Substitutions in a minibinder against cytosolic iron-sulfur assembly component 2A

The target was cytosolic iron-sulfur assembly component 2A.

Target sequence: MERVSGLLSWTLSRFLWLSGLSERGAARQPRIMEEKALEVYDLIRTIRDPEKPNTLEGLEVVTESCVEVQEINEDDYLVIIRFTPTVPHCSLATLIGLCLRVKLHWCLPFKHKLEIYISEGTHSTEEDINKQINDKERVAAAMENPNLWEIVEQCVLEPD

Starting sequence of the 74-residue binder: SEELIEKYLSIMEALIDLAYGDDPSFSDEEILDDMEGLKEFLERPARENGELSDEEMQRVYQIAVERFLARRAQ

The two are predicted to dock like this:
Amino acid sequence: MERVSGLLSWTLSRFLWLSGLSERGAARQPRIMEEKALEVYDLIRTIRDPEKPNTLEGLEVVTESCVEVQEINEDDYLVIIRFTPTVPHCSLATLIGLCLRVKLHWCLPFKHKLEIYISEGTHSTEEDINKQINDKERVAAAMENPNLWEIVEQCVLEPD
Amino acid sequence: SEELIEKYLSIMEALIDLAYGDDPSFSDEEILDDMEGLKEFLERPARENGELSDEEMQRVYQIAVERFLARRAQ
């Protein structure tokens, strides 16, 4: 038992090291993830800012670098978005977060889990807001409000 | 109309609740400033939809502030 346990551990470690460091897979995964991240960005860049007559791309609320996609499982992805609101009002930043979530839920063609954050470098209130906009139960309850839904819909629907 | 005032009040209160919840670390002044900014945001769609004037949105804001302060006094 001691020799089997030690040998199995060493052999398994070497095998996992080679498999886990499969550079062919790692290189292809970053390219595939970059393509999926661009697909996500293309969907969100045209969302209208709730306050200004511009898109999120035009105001630099979102950029290509703000989107990251990671593979969780086969054909299941984690999408991470970090955005920078143009105004300090937390309620309007939260509305942008809802718009991002709704647009991707409707339009993204691959199965995903979604995490949305306001960019770092601000005060603790952003940590609390980030927690709340990622709370699926709170978000679902908010989206049951038909009046709020109407506002979100106006931001996410494309003109023409 | 009174239905439209309640519509916009519902939107304002839902966004404030989602953003701040019941977290006591946010000051009343901070939340009240945000409510004023949210009123200014809602004025445009309410006016363009022909639903509320800016004066009626001011009333929505005042009702929301009164409800907020009453809740915080608990």

All structures and binding outcomes described here were predicted by computer rather than measured.

Following Leu15→Ser + Arg44→Lys + Asn49→Ser in the binder, the complex was predicted to be far less stable than with the starting design, which remained the incumbent. Leu15, in helix 1, had packed against target Leu95 and Leu148, whereas in helix 2 Arg44 only grazed target Glu51 and Asn49 had no steady contact. The variant could not be placed reliably on the target. Losing a hydrophobic anchor at position 15 was a plausible cause, although no substitution was tested alone.

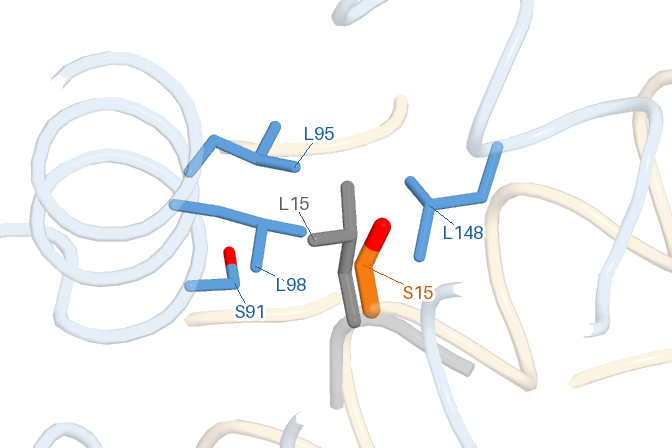
Binder Leu15→Ser near target Ser91, Leu95, Leu98 and Leu148, with the old side chain in gray, the new one in orange and target residues in blue. The close-ups each come from a single predicted structure, whose polar contacts are dashed; only those that persist from model to model count as bonds in the text.

Predicted binding under Asp17→Ile was essentially preserved, and the incumbent stayed. Asp17, in helix 1, had formed a salt bridge and a backbone hydrogen bond with target Arg138. Isoleucine lost the charge pair but kept the backbone bond, suggesting that the salt bridge contributed little.

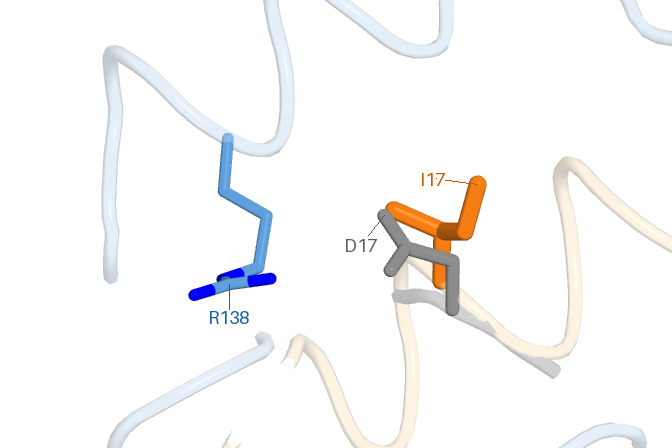
Binder Asp17→Ile beside target Arg138.

The Pro45→Leu variant was expected to bind more tightly than the incumbent, and replaced it. Pro45, in helix 2, had made no steady target contact. Leucine packed against target Ile151, and neighboring binder Arg44 gained a salt bridge with target Glu51. The gain may have come from these contacts, from removing a proline that can distort a helix, or from both.

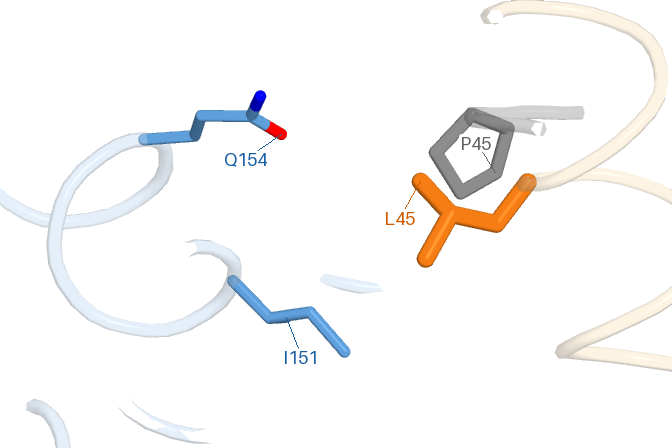
Binder Pro45→Leu near target Ile151 and Gln154.

Phe41→Asn was expected to weaken the complex greatly, and was discarded. From helix 2, the phenylalanine ring had packed against target Pro50, Glu51, Leu92 and Leu95. Asparagine reached only Glu51 and Leu92, and binder Ser25 also lost its hydrogen bond to target Asp128. A small polar amide was probably a poor fit for this largely nonpolar patch.

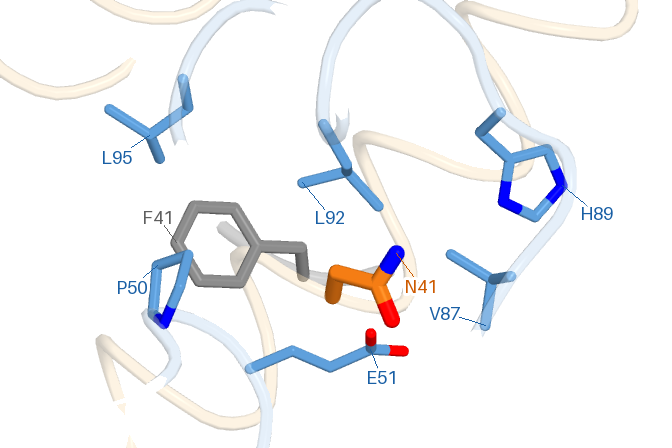
Binder Phe41→Asn with target Pro50, Glu51, Val87, His89, Leu92 and Leu95.

Following Asp17→Ile, now made on the Leu45 incumbent, the modelled complex was about equally stable, and the substitution was not kept. In this background Asp17 had only its backbone hydrogen bond to target Arg138, which isoleucine retained. The acidic side chain again appeared dispensable.

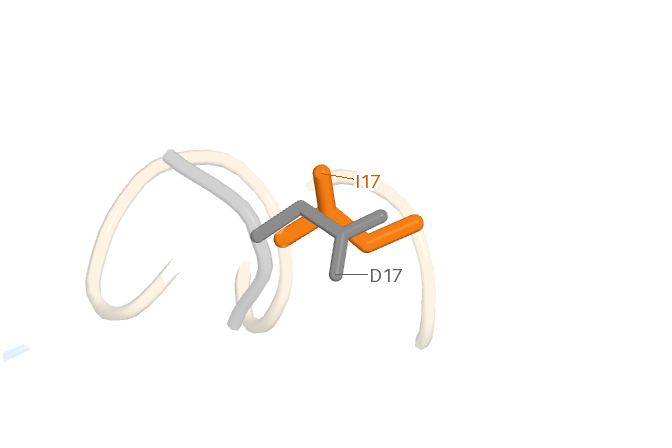
Binder Asp17→Ile, with no target residue close enough to be drawn.

Binding under Ser25→Lys was predicted to be roughly unchanged, leaving the incumbent in place. In the loop after helix 1, serine's hydrogen bond to target Asp128 became a salt bridge from lysine. Charge pairs near solvent often yield little more than the polar contacts they replace, which may have been the case here.

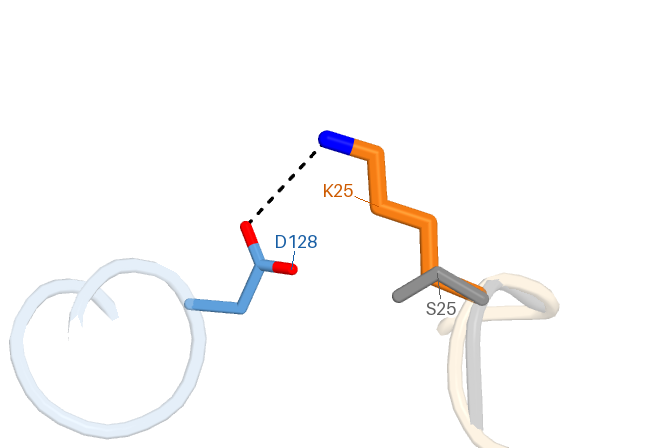
Binder Ser25→Lys beside target Asp128.

The Phe41→Leu variant was expected to bind less tightly than the incumbent, and was set aside. Leucine packed only against target Glu51, giving up the ring's contacts with Pro50, Leu92 and Leu95. The penalty was milder than with asparagine despite the sparser contacts. Together, the two results suggested that nonpolar character helped here, but that the size and shape of the ring were also needed.

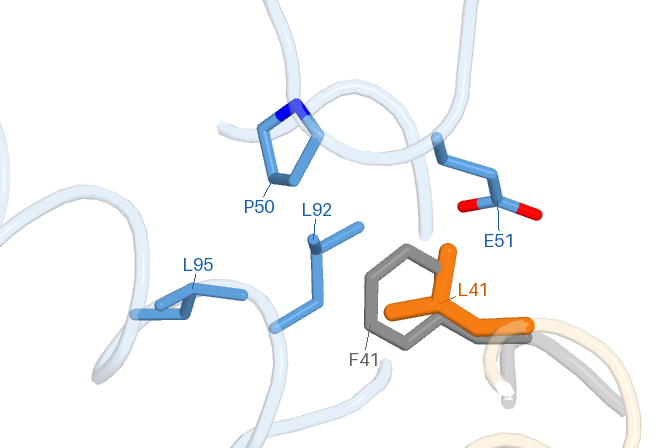
Binder Phe41→Leu with target Pro50, Glu51, Leu92 and Leu95.

Asn49→Arg was expected to leave the complex about as stable as before, and was not adopted from this design. Asparagine, in helix 2, had no steady partner, whereas the longer arginine formed a salt bridge with target Glu150 and a hydrogen bond to target Gln154. The cost of drawing these polar groups out of water may have offset their pairing.

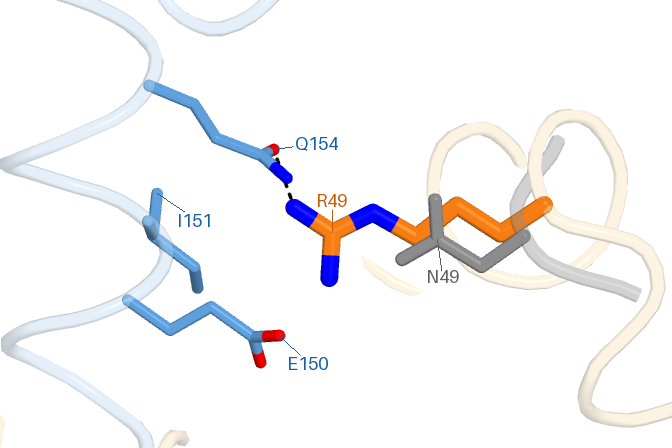
Binder Asn49→Arg near target Glu150, Ile151 and Gln154.

Following Ile11→Phe + Ser25→Leu + Leu38→Phe, the computed complex was much less stable, and the incumbent stood. In helix 1, Phe11 kept isoleucine's contact with target Ile151 but exchanged Asn147 for Leu148. Binder Leu15 lost Leu148 and gained target Ser91 and Thr94, while binder Ala14 reached target Asn145. Leu25 could not form serine's hydrogen bond to target Asp128. In helix 2, Phe38 packed against target Ser91 and Leu92, which leucine had only brushed. The added bulk may have disturbed the fit, but the individual effects could not be separated.

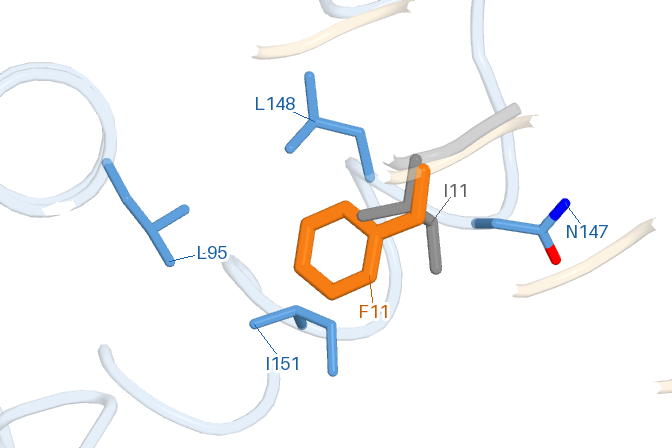
Binder Ile11→Phe with target Leu95, Asn147, Leu148 and Ile151.

Predicted binding under Glu30→Lys + Asp34→Ser was impaired, and neither substitution was kept. Both lay in helix 2. Asp34 had packed against target His89 and Ser91 and hydrogen-bonded to Ser91 and to the backbone of Cys90 and Ser91. The shorter serine made only marginal contact with Cys90 and Ser91. Lys30 packed against target Thr125, which glutamate had merely grazed. Loss of the aspartate's hydrogen bonds was the likelier cause, though it was not isolated.

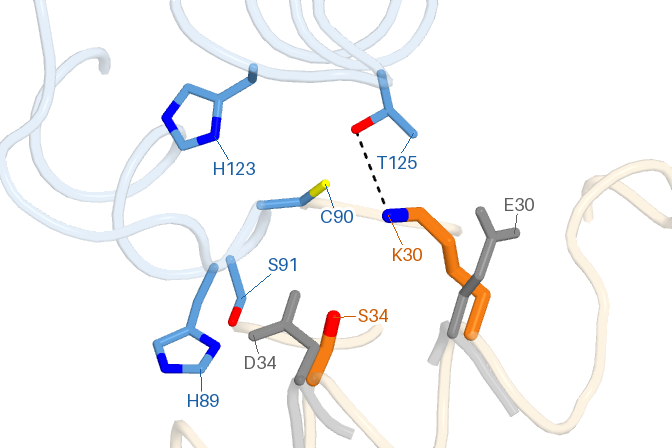
Binder Glu30→Lys + Asp34→Ser with target His89, Cys90, Ser91, His123 and Thr125.

The Leu15→Met + Asp34→Gln variant was expected to bind far less tightly than the incumbent, and was dropped. Met15 kept leucine's packing against target Leu95 and Leu148. Gln34 hydrogen-bonded to target His89 and the backbone of Cys90 and packed against Cys90, but lost all contact with Ser91. Binder Ala14 gained target Asn145, and binder Ser25 lost its bond to target Asp128. Methionine could not be excluded as a cause, but both replacements of Asp34 suggested that a short carboxylate suited the start of this target helix, where backbone amides seek acceptors.

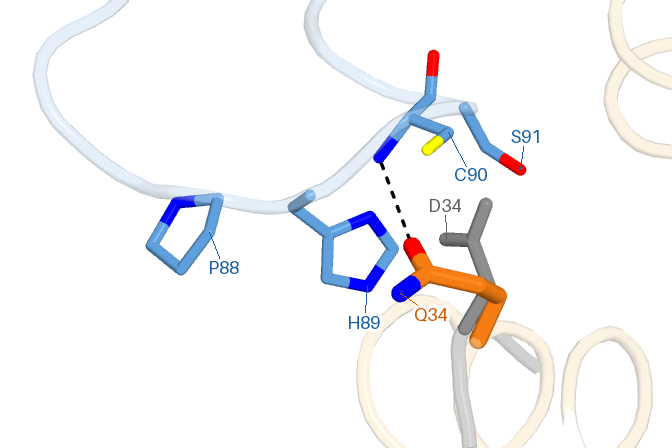
Binder Asp34→Gln with target Pro88, His89, Cys90 and Ser91.

Asp33→Asn was expected to leave the complex essentially unchanged, and the incumbent was retained. Both side chains at this helix 2 position only skimmed target His89, so the charge apparently mattered little.

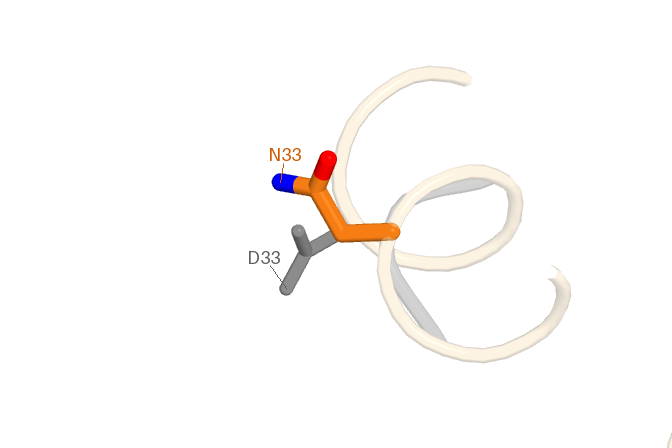
Binder Asp33→Asn, with no target residue near enough to be shown.

Following Asp33→Glu + Val60→Ile, the predicted complex was about as stable as the incumbent's, and the pair was not carried forward. Glu33 remained at the fringe of target His89, and position 60, in helix 3, had no steady target contact with either residue. Binder Ser10 gained a backbone hydrogen bond with target Asn145, to no evident benefit.

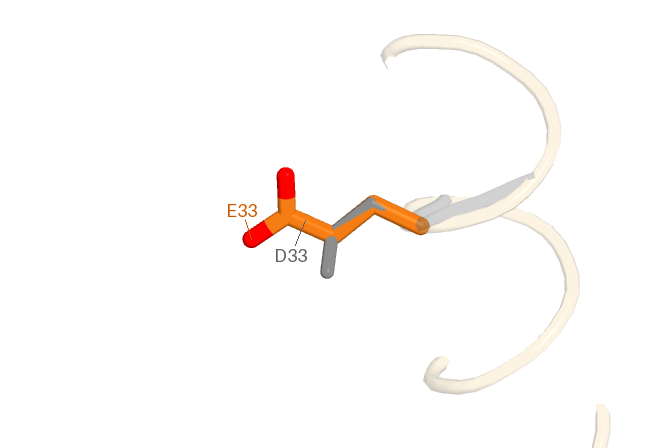
Binder Asp33→Glu, with no target residue within drawing range.

Binding under Leu18→Phe + Asp23→Asn + Asn49→Arg was predicted to improve, and this design became the incumbent. In helix 1, Phe18 kept leucine's contacts with target Thr94, Leu98, Arg138, Val139 and Ala142 and also reached Ile133. In the following loop, Asn23 removed a negative charge close to target Asp128 and lightly touched Asp128 and Gln132. Arg49 again paired with target Glu150 and Gln154. Since Arg49 alone had made little difference, fuller packing at position 18, relief of repulsion at position 23, or both probably explained the gain.

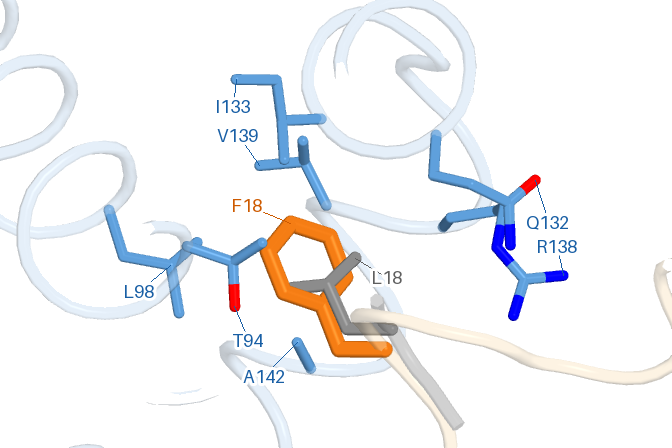
Binder Leu18→Phe among target Thr94, Leu98, Gln132, Ile133, Arg138, Val139 and Ala142.

The Gly37→Glu + Leu38→Met variant was expected to bind more weakly than the incumbent, and was not kept. In helix 2, Glu37 packed against and hydrogen-bonded to target His89, which glycine had scarcely reached, and Met38 added target Ser91 to leucine's contact with Leu92. Binder Tyr20 gained target Cys90, but binder Asp34 lost its packing against His89. Crowding around Asp34 was possible, although the contacts did not clearly explain the decline.

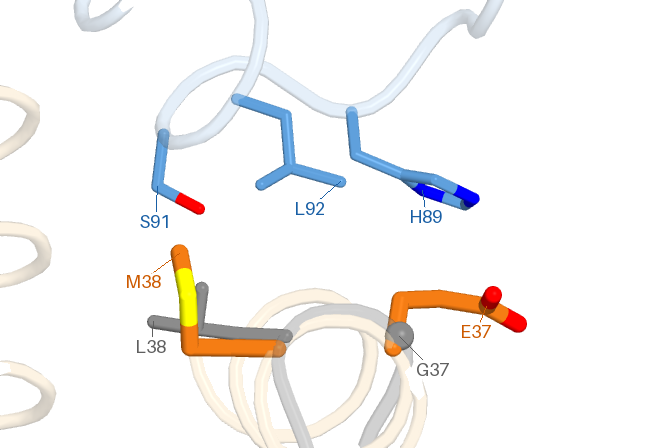
Binder Gly37→Glu + Leu38→Met with target His89, Ser91 and Leu92.

Glu30→Met + Leu52→Ala + Val65→Ala was expected to make little difference to the complex, and the incumbent stayed. Met30 packed against target Thr125 more closely than glutamate had, and binder Tyr20 gained target Cys90. Position 52, in a loop, and position 65, in helix 3, had no steady target contact before or after. The extra packing seemed too peripheral to matter.

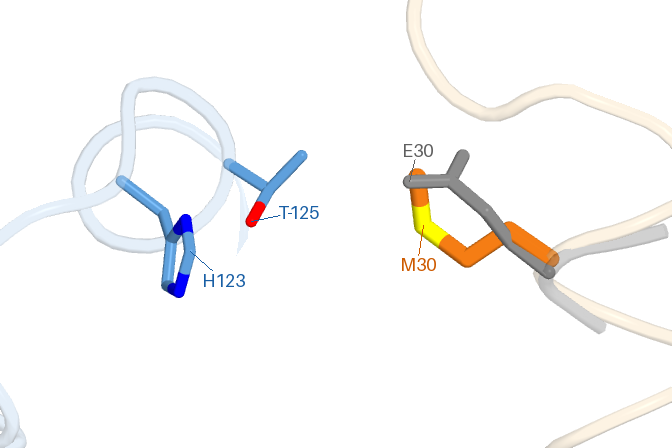
Binder Glu30→Met near target His123 and Thr125.

Following Phe18→Trp + Tyr20→Phe, the complex was predicted to be more stable, and the variant became the incumbent. Trp18 kept the phenylalanine's contacts, extended to target Leu148, and hydrogen-bonded to the backbone of target Thr94, as an indole NH can and a phenyl ring cannot. It also formed a backbone hydrogen bond with target Arg138. Nearby in helix 1, Phe20 packed against target Cys90 in place of Ile129 and kept its backbone bond with target Gln132.

Elsewhere in this design, binder Lys7 and Ile11 gained packing against target Glu150, and binder Ala14 against Leu148. Binder Lys7, Ser10 and Leu38 lost contacts with target Asn147, Asn145 and Leu92, respectively. Better filling of the pocket by tryptophan was a plausible explanation, but its effect was not separated from that of Phe20.

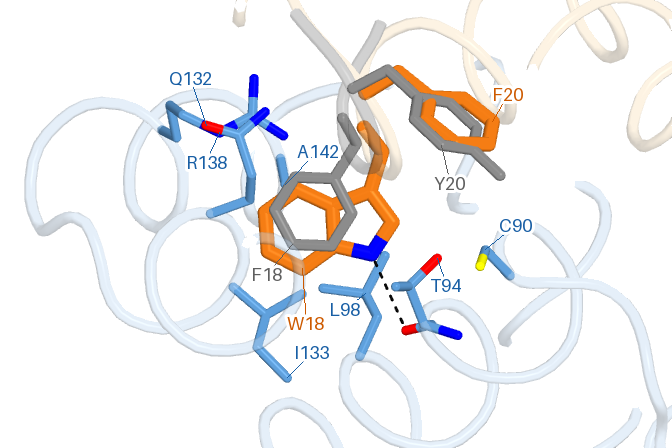
Binder Phe18→Trp + Tyr20→Phe with target Cys90, Thr94, Leu98, Gln132, Ile133, Arg138 and Ala142.

Predicted binding under Gly21→Ser was severely impaired, and the incumbent was kept. Gly21, in the loop after helix 1, had lightly touched target Gln132 and Arg138, and serine formed hydrogen bonds with both. Binder Trp18 gained a bond to the Gln132 backbone, and binder Lys7 and Ser10 recovered target Asn147 and Asn145. However, binder Asp17 lost its backbone bond with Arg138, and binder Lys7 and Ile11 lost packing against target Glu150. The contacts alone did not account for so large a loss; the turn may have required a backbone conformation that favors glycine.

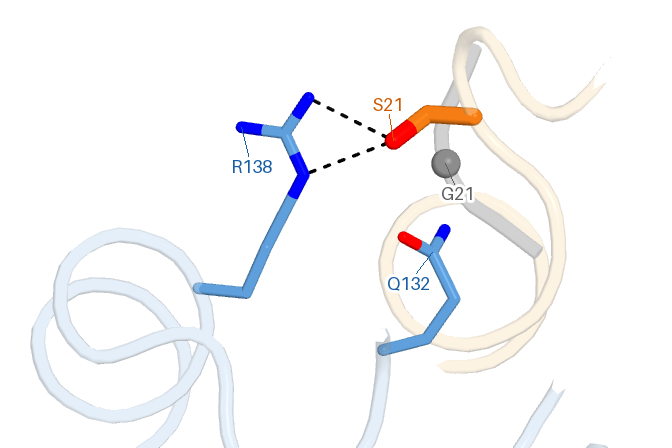
Binder Gly21→Ser beside target Gln132 and Arg138.

The best design overall carried Leu18→Trp + Tyr20→Phe + Asp23→Asn + Pro45→Leu + Asn49→Arg. It was predicted to bind far better than the starting design, with a confidently modelled interface.

Final binder sequence: SEELIEKYLSIMEALIDWAFGDNPSFSDEEILDDMEGLKEFLERLARERGELSDEEMQRVYQIAVERFLARRAQ

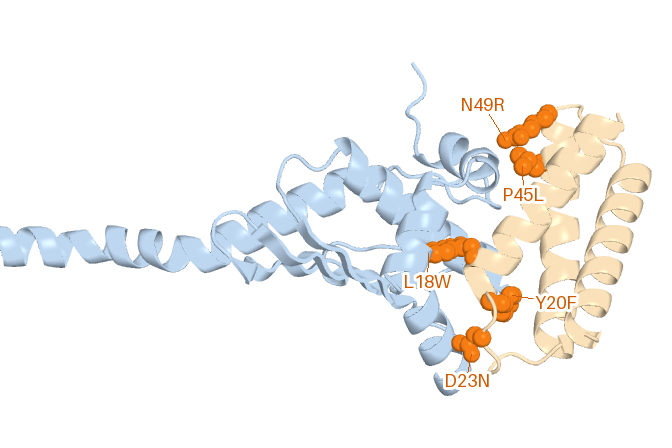
The final complex, with the target in pale blue, the binder in pale orange and side chains that differ from the start as orange spheres.

Overall, the predictions favored a large aromatic residue at binder position 18, in the pocket lined by target Thr94, Leu98, Ile133, Arg138, Val139 and Ala142, and phenylalanine at position 41, against target Pro50, Glu51, Leu92 and Leu95. Multiple-substitution designs also pointed to aspartate at position 34, bonded to target Cys90 and Ser91, and to aliphatic residues at positions 11 and 15, facing target Ile151, Leu95 and Leu148. Leucine was preferred to proline at position 45, although its Ile151 contact was not among those of the final interface. Phenylalanine at position 20 and a neutral residue at position 23, near target Asp128, accompanied gains without being tested alone.

The predictions disfavored smaller side chains at position 41, serine in place of Gly21, and the designs that replaced Asp34, made position 15 polar or enlarged position 38 along with other sites. Salt bridges from positions 17, 25 and 49 made little difference alone, so close nonpolar packing and well-placed hydrogen bonds appeared to count for more than added charge pairs.